# Mutating a minibinder against a bacterial phosphoesterase

The target is a phosphoesterase from Aliarcobacter cibarius.

Target sequence: MNIGLISDSHHKIEYLKACIDFLKQDGCEYLIHAGDICSLEGLNILKDSNLKYIAIFGNNDRNLFEYSSNFNIKTEPYYFKIKDISFKLMHIPNYLVPDSNIVIFGHTHKFHCEYINKTLFLNSGEVCAREKPIIECAKLEINTNQYIITHYFKNTNENNFMKEEFKYEQ

Starting binder: EVSLGERRAASAALEQMLAGGSDEVRIERVELLESDEERDIYEVEFVFEGRRYRMGVIDFHFEQ

All structures and effects on binding described here are computed predictions, not measurements.

## 1. G56K

Gly56, in the binder's third strand, only grazes target Leu96, Val97 and Pro98. Lysine here is expected to enhance affinity, and the variant becomes the running best. Lys56 lies against target Pro98 and Asn117, while binder Ile58 gains contact with target Pro98 and Ile116. Lysine's long hydrocarbon stem probably covers surface that glycine leaves bare.

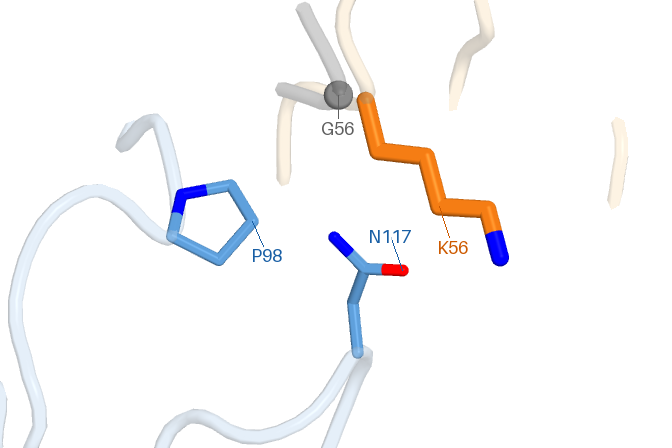
G56K beside target Pro98 and Asn117, with the old side chain gray, the new one orange and target residues blue. Only one of the repeated predictions is pictured each time, with dashes for its possible hydrogen bonds; some don't hold up in repeat predictions, and the text doesn't count them.

## 2. F60I/F62L

Binder Phe60, in the third strand, contacts target Pro93, Leu96, Phe105, His112 and Phe121. Phe62, in the following loop, meets target Ile92, Pro93, Asn94, His107 and Thr108. The variant is predicted to bind worse and is dropped. Ile60 loses His112, Phe121 and a backbone hydrogen bond to Pro93, and Leu62 retains only Pro93. Smaller aliphatic groups apparently cover this surface less well than rings, though either mutation could be responsible.

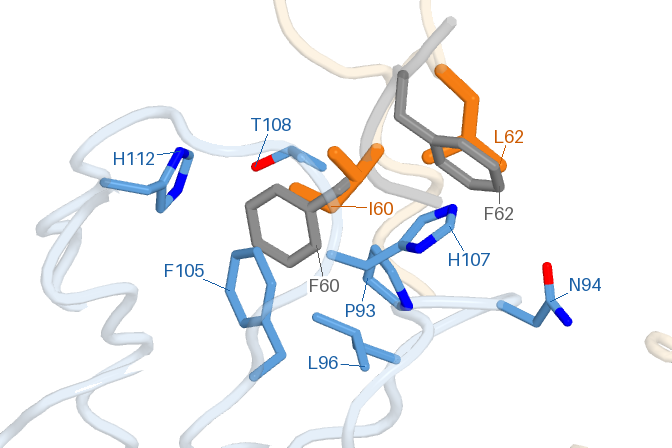
F60I/F62L with target Pro93, Asn94, Leu96, Phe105, His107, Thr108 and His112.

## 3. S3Y/Q16R

Ser3 and Gln16 sit in the binder's helix, neither consistently touching the target. The variant ranks higher, and both mutations are carried forward. Tyr3 and Arg16 also stay clear of the target, so contacts do not explain the gain.

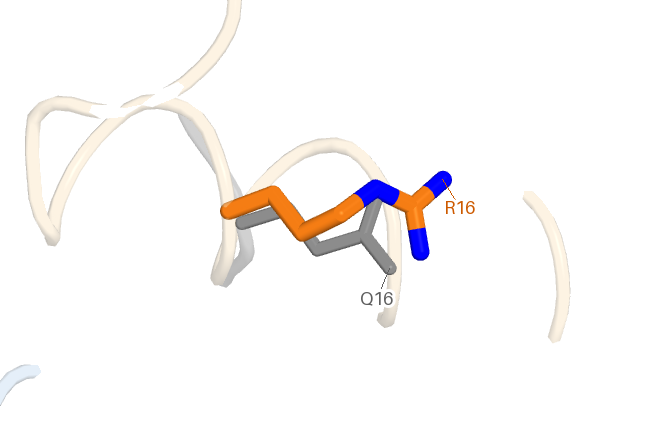
Q16R, with no target residue near enough to be drawn.

## 4. R39M/F62H

Arg39, in the binder's second strand, forms a salt bridge with target Glu114, and binder Phe62 rests against target Pro93, Asn94, His107 and Thr108. This pair is expected to reduce affinity sharply and is discarded. Met39 touches target Ile116 but cannot pair with a charge, while His62 hydrogen-bonds to Asn94 and leaves Pro93. The lost salt bridge, the more polar ring or both may be to blame.

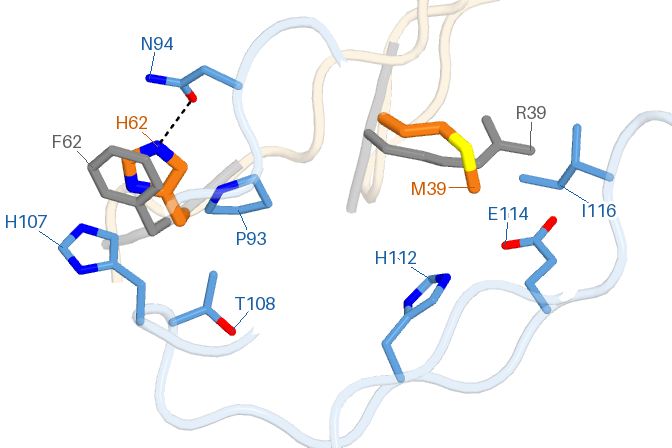
R39M/F62H with target Pro93, Asn94, His107, Thr108, His112, Glu114 and Ile116.

## 5. A19H/V57I

Ala19 of the binder's helix has no regular partner, and Val57 of its third strand leans on target Tyr95. By the model, the variant is much less likely to bind, so the running best stands. His19 hydrogen-bonds to the backbone of target Asn94 and Ile57 keeps Tyr95, but binder Met55 loses target Val97. Extra bulk may disturb how helix and strand sit together on this target loop.

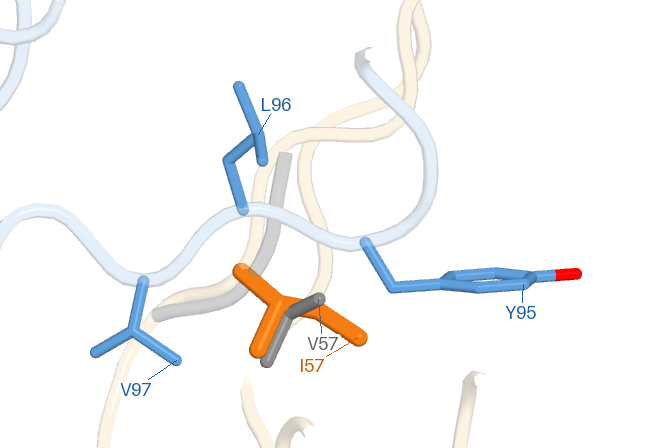
V57I beside target Tyr95, Leu96 and Val97.

## 6. R8K/M17S

In the binder's helix, Arg8 lies against target Tyr79, while Met17 makes no lasting contact. The combination is predicted to be beneficial and joins the running best. Lys8 keeps Tyr79, Ser17 stays off the interface, and binder Glu15 now touches target Leu96. The helix may settle more closely, but neither mutation can be credited alone.

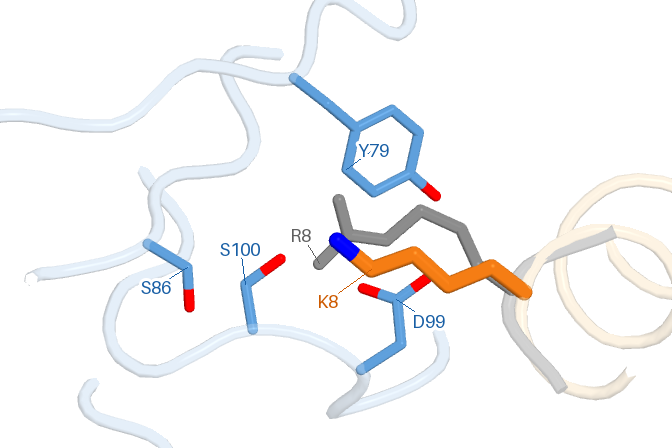
R8K with target Tyr79, Ser86, Asp99 and Ser100.

## 7. V30I/M55R

Val30, in the binder's first strand, is away from the interface, and Met55, in the third, contacts target Val97. The variant ranks far lower and is not kept. Neither new residue engages the target. Binder Lys8 loses target Tyr79, Ser11 loses target Val97 and Asp99, and helix residues 10, 13 and 14 meet target Tyr95 instead. A charge beside nonpolar Val97 plausibly unsettles the helix, although V30I may contribute.

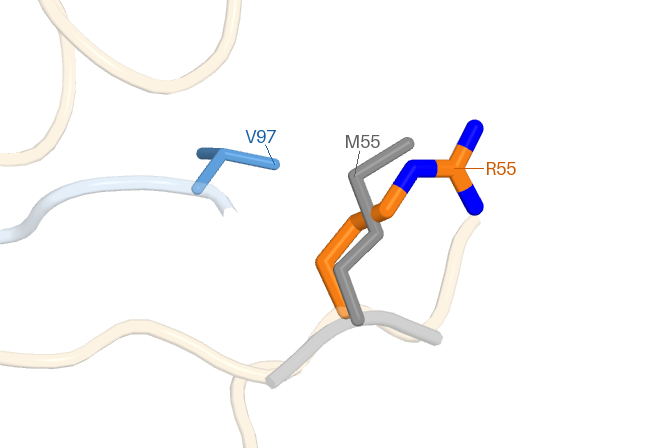
M55R near target Val97.

## 8. S11Y/F60W

Ser11 of the binder's helix touches target Val97 and hydrogen-bonds to target Asp99, while binder Phe60 occupies the patch around target Leu96 and Phe121. A large loss of affinity is expected, and both mutations are dropped. Tyr11 touches the same partners without the hydrogen bond, Trp60 keeps phenylalanine's contacts, and binder Lys56 loses target Pro98. The missing bond or crowding by either larger ring could explain the result.

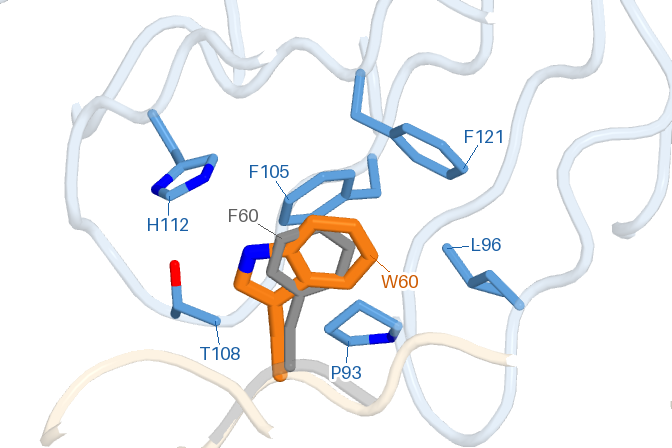
F60W among target Pro93, Leu96, Phe105, Thr108, His112 and Phe121.

## 9. L14R

Leu14, in the binder's helix, has only marginal contact with target Val97. Arginine is predicted to be strongly deleterious, so leucine stays. The model cannot place this variant on the target with any certainty. Leu14 may support the binder's own fold or shield Val97, and a charged group would suit neither role.

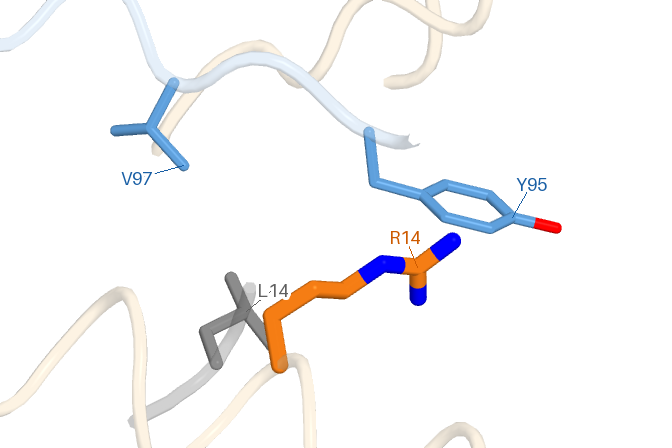
L14R near target Tyr95 and Val97.

## 10. G5H/E38K

Gly5 in the binder's helix has no settled contact, and Glu38, in the loop before the second strand, touches target His112. This variant is predicted to bind better and becomes the running best. His5 stays off the target, and Lys38 just reaches target Glu114. Binder Ser11 gains a hydrogen bond to target Tyr79, and binder Arg39 and Phe60 meet target Ile116, although Lys56 loses target Asn117 and Ile58 its backbone bond to target Tyr95. A positive charge may suit acidic Glu114, but its effect is not separated from that of G5H.

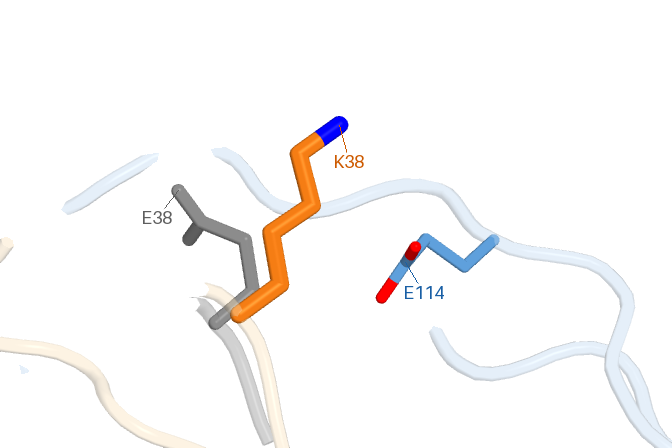
E38K near target Glu114, with the old binder superimposed on the new pose.

## 11. K8Y/A12G

In the binder's helix, Lys8 rests on target Tyr79, and Ala12 brushes target Pro77 and Tyr79. The variant ranks much lower and is set aside. The binder shifts, Tyr8 finds no stable partner, and binder Ser11 loses target Val97 and Asp99. Tyrosine may fit poorly here, or flexible glycine may weaken the helix.

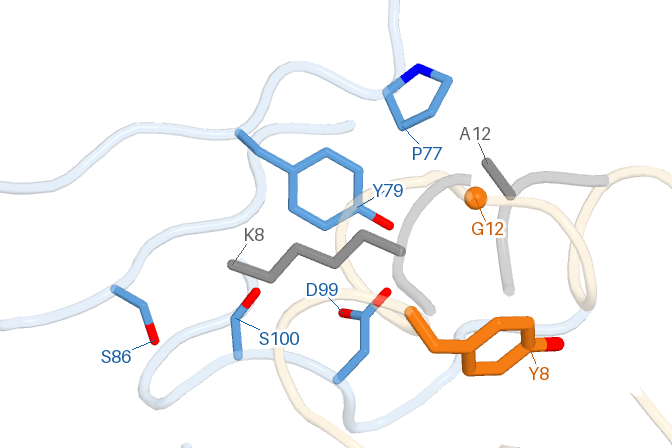
K8Y/A12G with target Pro77, Tyr79, Ser86, Asp99 and Ser100.

## 12. L18M/I58V

Leu18 of the binder's helix contacts target Tyr95. Ile58 of its third strand touches target Ile116 and Phe121 and makes a backbone hydrogen bond with target Leu96. The pair is predicted to be neutral, leaving the running best unchanged. Met18 keeps Tyr95, and Val58 gives up only Ile116. Both mutations preserve nonpolar character and approximate size, which probably explains the tolerance.

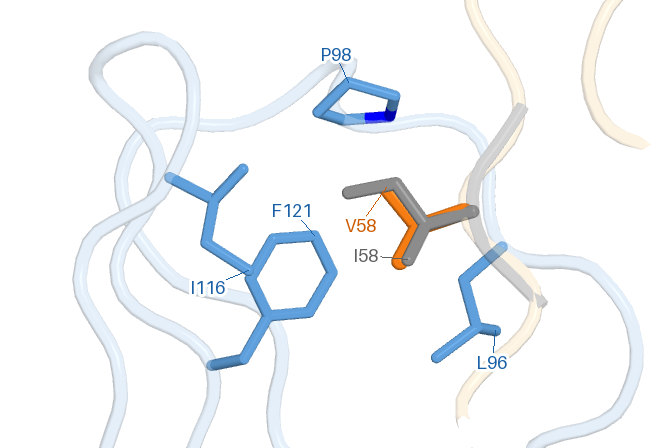
I58V with target Leu96, Pro98, Ile116 and Phe121.

## 13. I58F

Binder Ile58, next to target Leu96, Ile116 and Phe121, now becomes aromatic. The model makes binding far less likely, and isoleucine is retained. Phe58 keeps these partners and adds target Pro98 and a backbone bond with target Tyr95, so contacts alone do not explain the loss. Since valine was tolerated alongside L18M, the ring may be too bulky for this site.

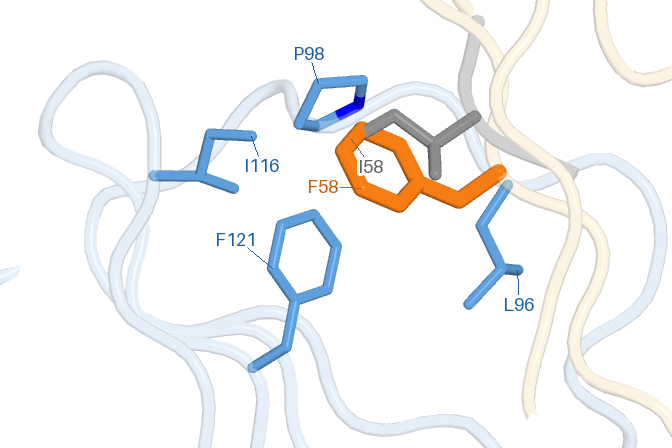
I58F with target Leu96, Pro98, Ile116 and Phe121.

## 14. F60P

In the running best, binder Phe60 nestles against target Leu96, His112, Ile116 and Phe121. Proline is expected to reduce affinity greatly and is rejected. Pro60 merely skims target Pro93, Tyr95 and Leu96. It probably leaves the hydrophobic patch unfilled, and its constrained backbone, which lacks an amide hydrogen, suits a strand poorly.

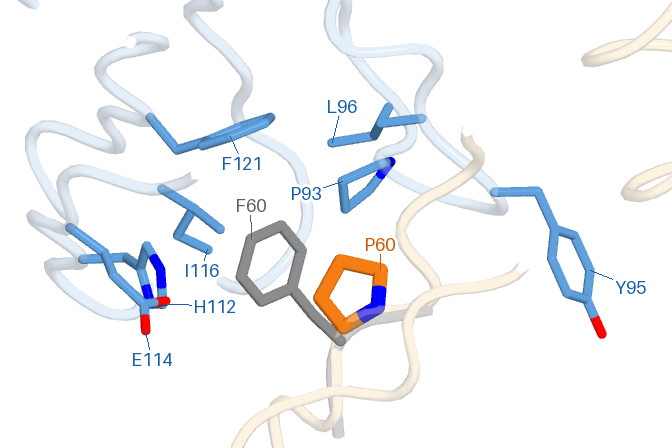
F60P with target Pro93, Tyr95, Leu96, His112, Glu114, Ile116 and Phe121.

## 15. L18Y/A19Y

Binder Leu18 lies on target Tyr95, and neighboring Ala19 lightly touches target Asn94 and Tyr95. The variant is predicted to bind much worse and is not carried forward. Tyr18 turns up beside target Tyr79 and Asp99, Tyr19 has no consistent partner, and binder Lys8 loses Tyr79. The helix appears displaced, perhaps because the rings cannot fit near Tyr95.

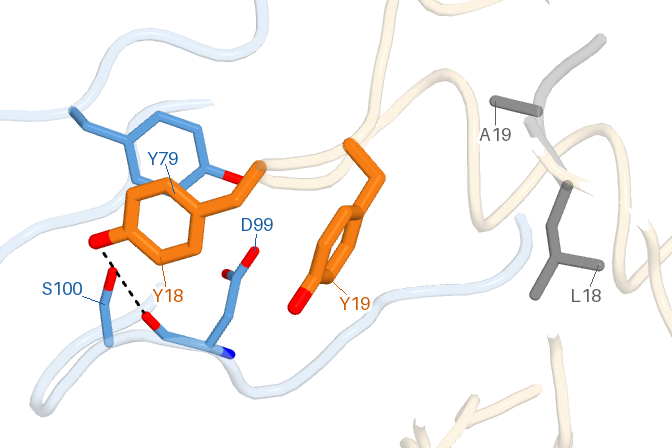
L18Y/A19Y with target Tyr79, Asp99 and Ser100, the old binder superimposed on the new pose.

## 16. A19L/V57I

Binder Ala19 sits at the edge of target Asn94 and Tyr95, and binder Val57 contacts Tyr95. These mutations rank far below the running best and are dropped. Leu19 reaches target Glu76 and Ile92, Ile57 keeps Tyr95, and binder Glu15 loses target Leu96. Every enlargement of Ala19 has fared badly, suggesting limited room, but each came with V57I or L18Y, so the cause remains open.

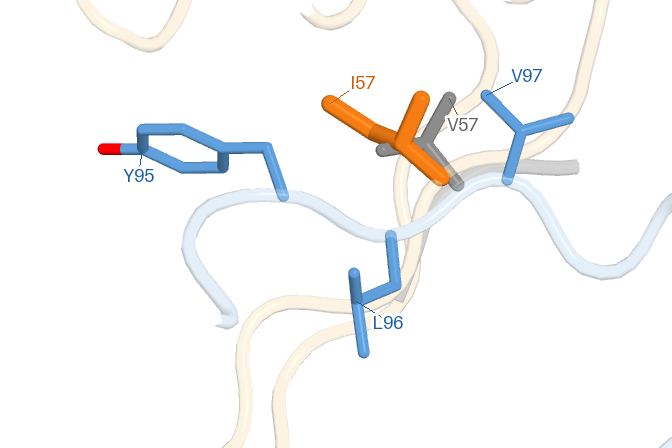
V57I near target Tyr95, Leu96 and Val97.

## 17. K8S/I41L

Binder Lys8 contacts target Tyr79, and Ile41, in the second strand, grazes target Ile116. The variant is predicted to be deleterious and is not kept. Ser8 still touches Tyr79, and binder Glu1 and Tyr3 gain contacts on the same target strand, but both Leu41 and binder Ile58 lose Ile116. Looser packing there, or the shorter side chain at position 8, may account for the decline.

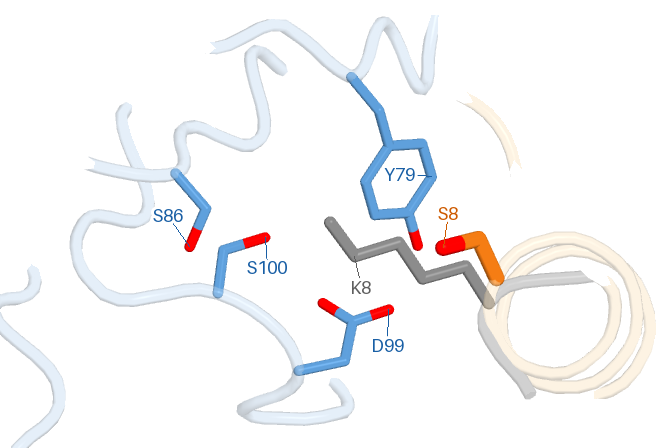
K8S with target Tyr79, Ser86, Asp99 and Ser100.

## What the predictions favor

The best design overall is variant 10, carrying S3Y/G5H/R8K/Q16R/M17S/E38K/G56K. It ranks far higher than the start, and its interface is predicted with confidence.

Final binder: EVYLHERKAASAALERSLAGGSDEVRIERVELLESDEKRDIYEVEFVFEGRRYRMKVIDFHFEQ

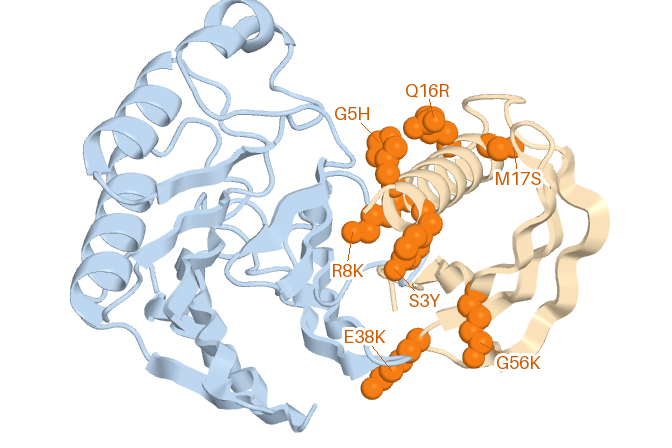
The final complex, with the target pale blue, the binder pale orange and side chains that differ from the start as orange spheres.

The predictions favor a binder whose third strand runs along the target's Tyr95 to Pro98 loop. Position 58 bonds through its backbone to target Leu96 and suits a modest branched side chain against target Ile116 and Phe121. Phe60 fills the adjoining hydrophobic patch, and Phe62 covers target Pro93, Phe105 and Thr108. Lysine at 56, beside target Pro98, is the only gain traced to a single mutation.

Nonpolar binder residues surround the same loop, with Leu18 and Val57 at target Tyr95, and Met55 and Leu14 near target Val97. On the helix, the favored design has Lys8 against target Tyr79, a small Ser11 hydrogen-bonding to target Tyr79 and Asp99, and Glu15 paired with target Lys88. Near target Glu114 it presents positive charge through Arg39 and Lys38.

The clearest things to avoid, by the model, are arginine at 14, phenylalanine at 58 and proline at 60. Paired mutations also argue, less directly, against charge at 55, rings at 8, 11 or 18, added bulk at 19 or 57, and giving up Arg39 or either phenylalanine.